# Designing a helical minibinder for a putative hydrolase

The target is a putative hydrolase. The site is made mostly of loops, which present oily side chains and backbone groups, with a few polar and charged residues on nearby helices.

Target sequence: MFDASLFGRMSADVLVSPSRAAEAGQAESGTPSSSPSALAALPPGRHPLGLSETRDAVLYVPPDLPTDQPVALFVMFHGAGGFPEKVLPHIEPHARQHKFLVLAPHSTFPTWDIVIGGNGPDLERLEQALRIVAQRYRIDAGRVAFAGFSDGASYALSIGVTNGDIASHVIAFSGGFMSIFMQEGQPRVFVAHGLIDEQLPIATSGRANAQKLKAAGYDVEYVEFDGLHIIEPGVVARAIDFFLA

Starting binder, 71 residues with two helices at the interface: MTKEEMKKKLQKLSQKMQIELQELQDEVLEIFKKEGITPKHPLFKKEVKLHFKEQGKIAKKYFKKMEEVEK

The predicted pose of the binder on its target:
Amino acid sequence: MFDASLFGRMSADVLVSPSRAAEAGQAESGTPSSSPSALAALPPGRHPLGLSETRDAVLYVPPDLPTDQPVALFVMFHGAGGFPEKVLPHIEPHARQHKFLVLAPHSTFPTWDIVIGGNGPDLERLEQALRIVAQRYRIDAGRVAFAGFSDGASYALSIGVTNGDIASHVIAFSGGFMSIFMQEGQPRVFVAHGLIDEQLPIATSGRANAQKLKAAGYDVEYVEFDGLHIIEPGVVARAIDFFLA
Amino acid sequence: MTKEEMKKKLQKLSQKMQIELQELQDEVLEIFKKEGITPKHPLFKKEVKLHFKEQGKIAKKYFKKMEEVEK
């Protein structure tokens, strides 16, 4: 049984920090036990989140992450047949330089389930991962990116626009299909695509997506680069500037 | 099959799936525009549920093929 809240939607409070524990019932009776609590920050490096034995999400924590202010969160979805460690190297140097968290979810299938039947297992897993991050960090609500490459970009566009009350930025590196029935908020959108991309031809993919999003009223930065189906380093740097501006 | 060959086959299957899903989505959204079916329309939930059912059939077909490639 589905309703409108299942159209690729996550709970709006998914990134609300449990350090606001007064709202979480720590004022209950003298035997509190299951109430959420803030957990300590993780040391620098990559951390599997424990959500799956074989297809686990990974959180990257840069060295010297600030502890006295909310931090930015960059979510990066891999392509078909990929996994977190395939995409993390593209983002980690920027996270080290600019001091933000990188979350790389893992698809439950060989690619993302793209809002199948409302909410699929990928969206459920993402919600769990975001809650884990929020247990350890205060997240800057104005700097949450849903980003991806190829199939991961298609997923980021679809889920990010649908959950624009959670994602402040949506970043698509060489993305294709968008499944958008509902939208929340007004995320800023970055779309990049290779001029000679042979897997997802630019005319029916990134270029068309940018045009559709602009026509729908989104603030879109659109970049074409001289290349094939790749994550282009200069484009990544531009997307990070876009995200942090 | 090598890991690189497997990756390319999965990418091609995903590309085909995305094309079929896009064609279905464009058709449904065109109907929604023509019929004035917005999120507040009384038929909205029913029509979106029917769409997700068809979307799910396409996705299930391709996920099965992808799992066969990974074997």

Every structure and binding effect described here is computed, and none is measured. Each step makes one or more changes to the template, the best binder so far, and is compared with it.

## Helix 2 and its neighbors

Problem: Could E70D cost the binder some of its grip on the target?

Solution: Yes, the predicted grip loosens. Near the end of helix 2, E70 forms a salt bridge with target R55 and rests against target P110. Aspartate keeps the charge but is one carbon shorter and holds neither partner, which suggests that reach matters here. Binder L10 also loses P110. The change is dropped.

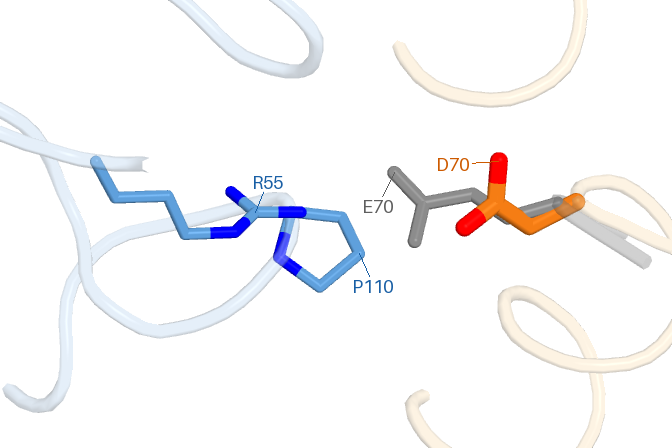
E70D beside target R55 and P110, with the old side chain gray, the new one orange and target residues blue. Here and below, any dashes link polar atoms that lie close in one sampled model; the text counts only contacts that most of the models share.

Problem: Can I order Q11E+L21F+F63G without worrying about losing binding?

Solution: No, predicted binding drops sharply. In the template, Q11 and L21 on helix 1 graze target A80 and Q199 and lean on target F177, respectively. F63 on helix 2 covers target F109, D113 and I116. The variant cannot be placed reliably on the target and is discarded. Glycine removes a large contact and tends to weaken helices, but any of the three changes could contribute.

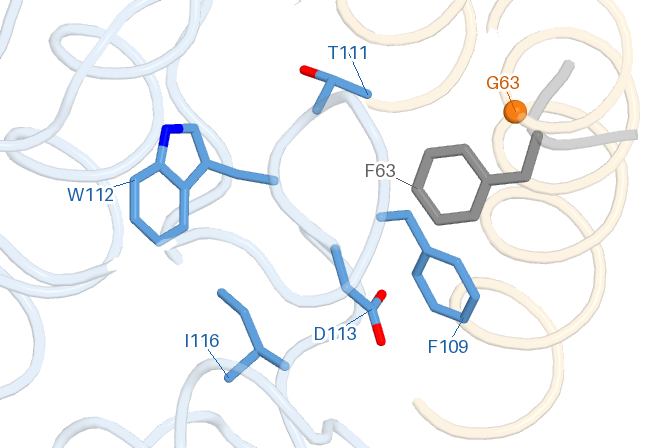
F63G with target F109, T111, W112, D113 and I116.

Problem: Consider V48R+K49E+E70A. Does it raise, lower, or preserve binding to the target?

Solution: It lowers predicted binding, so the template stays. On helix 2, V48 nestles against target F7 and F181, whereas arginine only brushes F181. E49 finds target F2, but A70 gives up the salt bridge to target R55. Binder Q25 and L29 also lose F181. A long, charged side chain probably suits this oily patch poorly, though its effect is not isolated.

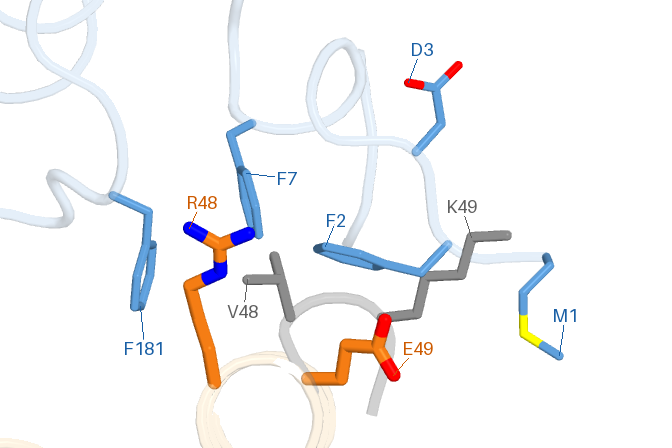
V48R+K49E with target M1, F2, D3, F7 and F181.

## Contacts along both helices

Problem: Would Q15N+F44Y+H51Y be a step backward for this binder?

Solution: No, it is a large predicted step forward and becomes the template. On helix 1, the shorter N15 keeps contact with target L200 but gives up glutamine's hydrogen bond to the target Q199 backbone. On helix 2, residue 44 shifts from target F7 to F2, while Y51 stays against target F181.

Binder S14 switches its hydrogen bond from target D151 to T111, and binder Q25 and Q55 gain bonds to the backbone of target M178 and G117, respectively. The interface may settle better overall, but no single change can take the credit.

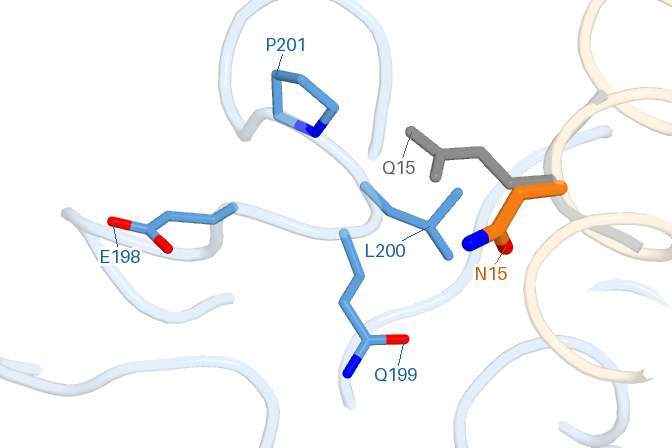
Q15N with target E198, Q199, L200 and P201.

Problem: Could Q11M cost the binder some of its grip on the target?

Solution: No, the predicted grip stays about as before. Q11 on helix 1 only skims target A80 and Q199, and methionine similarly skims target A80, F149, S150 and H229. An oily side chain probably offers little without close packing. The template keeps Q11.

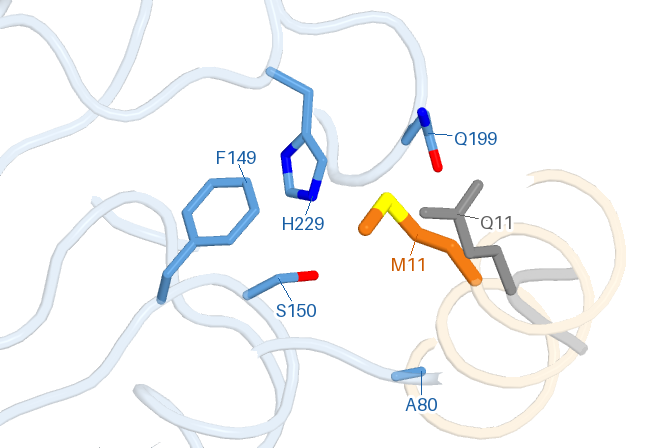
Q11M with target A80, F149, S150, Q199 and H229.

Problem: Can I order D26M+E70L without worrying about losing binding?

Solution: No, binding is predicted to fall steeply, and both changes are dropped. D26 on helix 1 pairs with target K212, and E70 with target R55. Methionine finds no lasting partner, and leucine keeps only target P110. Losing both salt bridges with nothing in their place is a plausible cause.

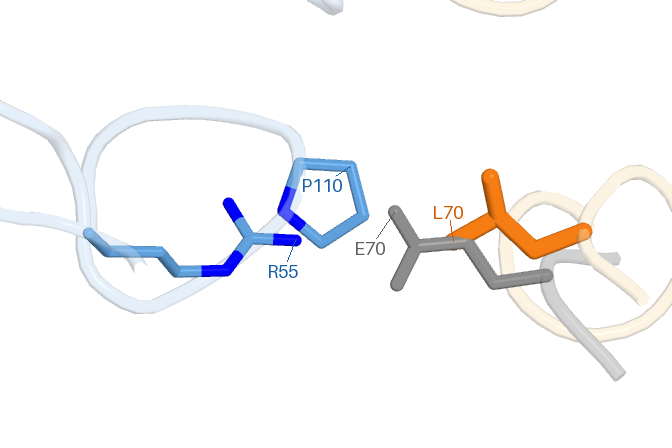
E70L with target R55 and P110.

Problem: Consider L10I+F32I. Does it raise, lower, or preserve binding to the target?

Solution: It greatly lowers predicted binding and is not kept. Both positions lie on helix 1. L10 sits against target G81 and P110, and isoleucine against A80 and P110. F32 just reaches target F181, while I32 loses it. Hydrogen bonds are both gained and lost elsewhere, so the contacts do not explain a drop this large.

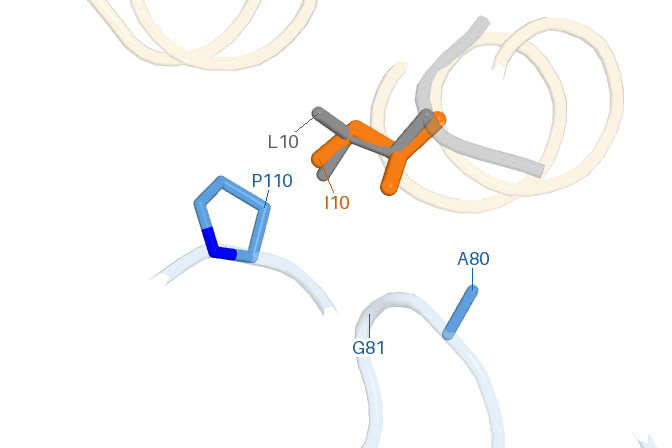
L10I with target A80, G81 and P110.

## Around the target's F181 and G117 loops

Problem: Would Q25F be a step backward for this binder?

Solution: Yes, predicted binding worsens, so Q25 stays. This helix 1 glutamine lies against target F177 and F181 and hydrogen-bonds to the target M178 backbone. Phenylalanine packs along M178, S179 and F181 but cannot make that bond. Binder Q18 also loses its bond to the target F177 backbone. This loop seems to need polar partners despite its oily side chains.

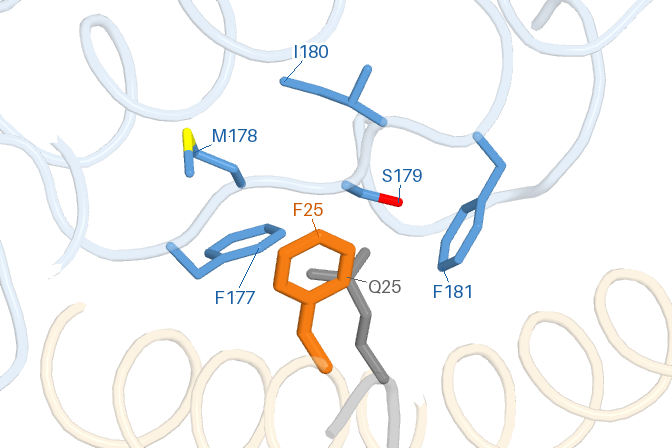
Q25F with target F177, M178, S179, I180 and F181.

Problem: Could Q55E cost the binder some of its grip on the target?

Solution: No, the predicted grip tightens, and this becomes the template. On helix 2, Q55 hydrogen-bonds to the target G117 backbone. Glutamate bonds to the backbone of both I116 and G117 and touches target V115. Its two oxygens can both accept bonds from backbone NH groups, which may explain the gain. Binder Q11 and S14 also gain bonds to target D151.

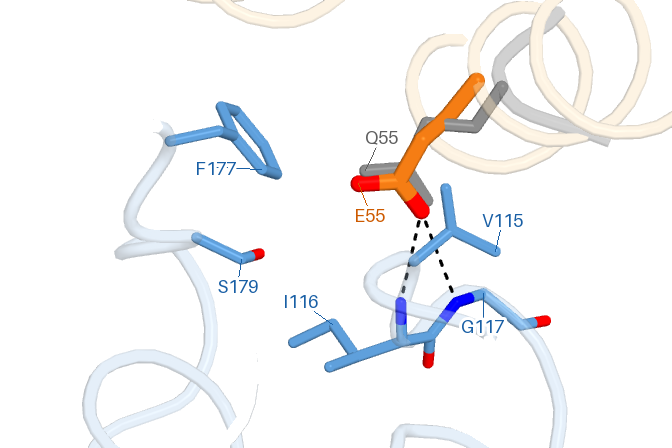
Q55E with target V115, I116, G117, F177 and S179.

Problem: Can I order L29D+K45Q without worrying about losing binding?

Solution: No, a large drop is predicted, and the template stands. L29 on helix 1 covers target I180 and F181, and aspartate trades this for a salt bridge with target K212. On helix 2, K45 touches target F2, while glutamine has no stable partner. The new charge pair apparently cannot make up for the lost contacts.

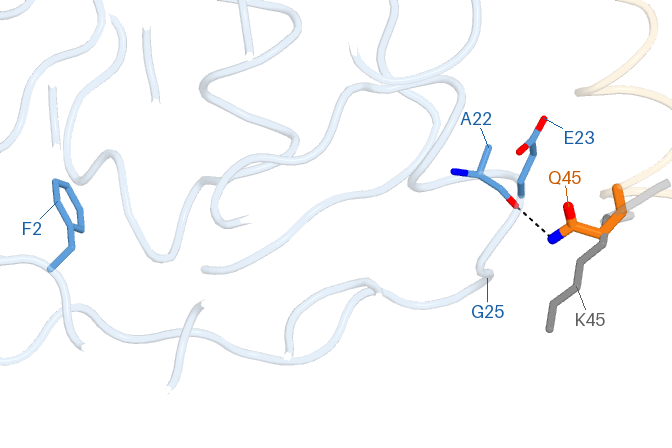
K45Q with target F2, A22, E23 and G25.

Problem: Consider L29N. Does it raise, lower, or preserve binding to the target?

Solution: It lowers predicted binding sharply, so L29 stays. Asparagine is close to leucine in size but polar, and it loses target I180 and hardly meets F181. Binder Q25 and F32 lose F181 too. With the aspartate result, this suggests that position 29 needs an oily side chain, which also supports its neighbors' contacts.

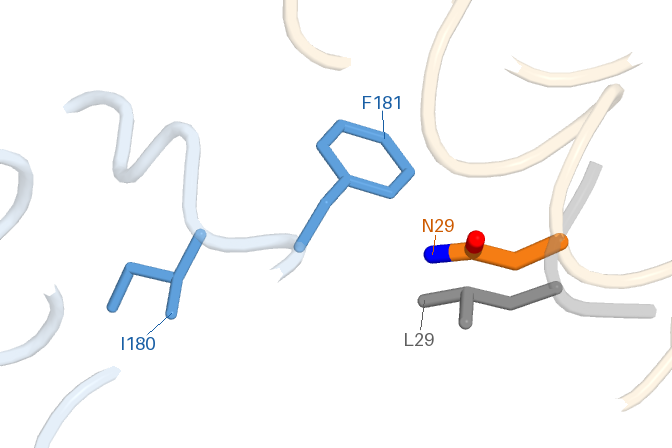
L29N with target I180 and F181.

Problem: Would K7E+N15D+F52M be a step backward for this binder?

Solution: No, the prediction is more like standing still, and the template is retained. On helix 1, K7E turns a like-charge encounter with target K86 into a salt bridge. In the current template, N15 hydrogen-bonds to target Q199, and aspartate loses this while placing negative charge near target D151. On helix 2, M52 keeps target F7, I116 and G117 but loses M182. Gains and losses may cancel.

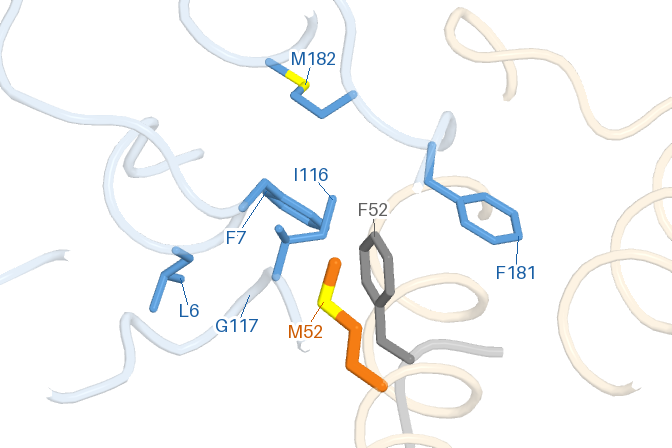
F52M with target L6, F7, I116, G117, F181 and M182.

Problem: Could Q25H cost the binder some of its grip on the target?

Solution: Yes, the predicted grip loosens greatly, and the change is dropped. Q25 now hydrogen-bonds to the backbone of both target M178 and I180. Histidine still meets target F177 and F181 but makes neither bond. As with phenylalanine, a rigid ring seems a poor substitute for glutamine's flexible amide.

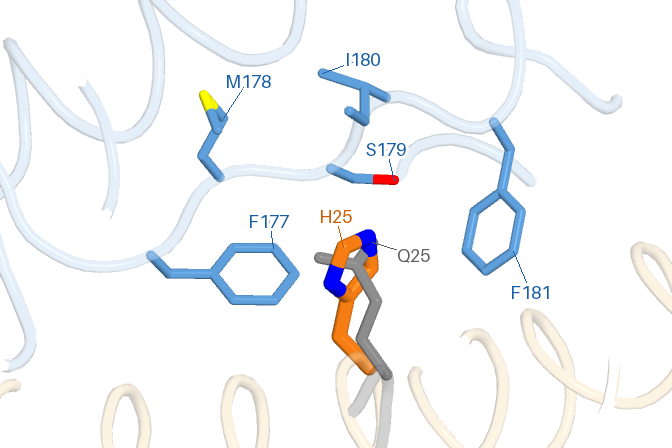
Q25H with target F177, M178, S179, I180 and F181.

## From target P110 to F181

Problem: Can I order Y51V+E70W without worrying about losing binding?

Solution: Yes, binding is predicted to improve, and this becomes the template. Both positions are on helix 2. Valine keeps tyrosine's contact with target F181. Tryptophan gives up the salt bridge but lies against both target R55 and P110, and its broad ring suits arginine and proline surfaces. Reaching both partners, which aspartate, alanine and leucine do not, may matter more than charge. The gain cannot be split between the two changes.

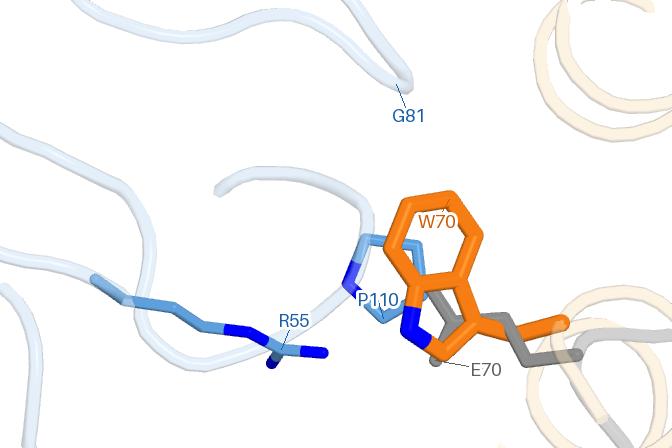
E70W with target R55, G81 and P110.

Problem: Consider L21I+F32M+F52G. Does it raise, lower, or preserve binding to the target?

Solution: It lowers predicted binding drastically and is discarded. On helix 1, L21 touches target V115 and F177, and F32 touches target F181. On helix 2, F52 spans target F7, G117, F181 and M182. No dependable bound arrangement emerges for the variant. Glycine probably leaves a hollow that methionine fills in the earlier variant, but the other changes may share the blame.

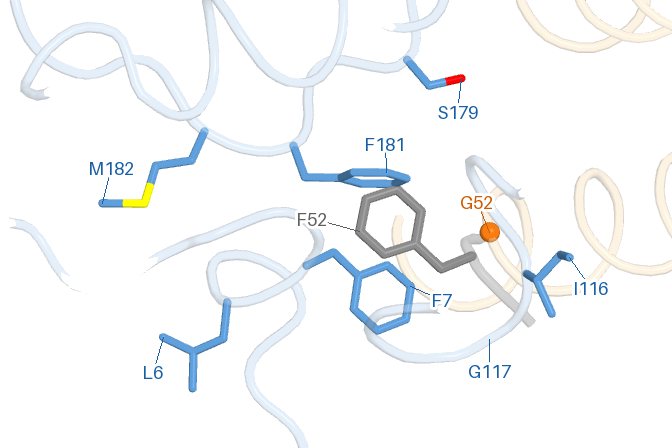
F52G with target L6, F7, I116, G117, S179, F181 and M182.

## What this target wants

The best design carries Q15N+F44Y+H51V+Q55E+E70W. It is predicted to bind far better than the start, with a confidently modelled interface.

Final sequence: MTKEEMKKKLQKLSNKMQIELQELQDEVLEIFKKEGITPKHPLYKKEVKLVFKEEGKIAKKYFKKMEEVWK

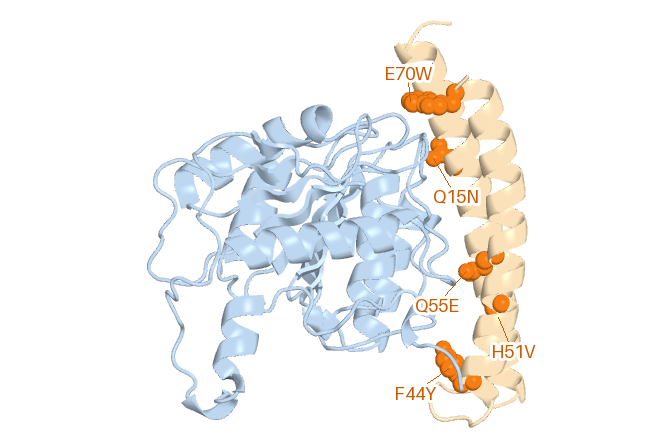
The final complex, with the target pale blue, the binder pale orange and side chains that differ from the start as orange spheres.

The predictions favor an oily cluster around target F181 and F7, supplied by binder L29, F32, V48, V51 and F52, with L21 against target F177 and F63 against target F109. The clearest evidence is for keeping leucine at 29.

They also favor well-placed polar groups. Binder Q25 bonds to the target M178 and I180 backbone, Q18 to target D151, S154 and the F177 backbone, N15 to target Q199, and Y44 to the target F181 backbone. Binder D26 pairs with target K212. Glutamate is preferred to glutamine at 55, although the final model retains only its contact with target V115. Position 70 does best with a side chain that reaches both target R55 and P110.

The predictions argue against rings at 25, polar residues at 29 and aspartate at 70. With less certainty, because the changes come in combinations, they also discourage arginine at 48 and glycine at 52 or 63.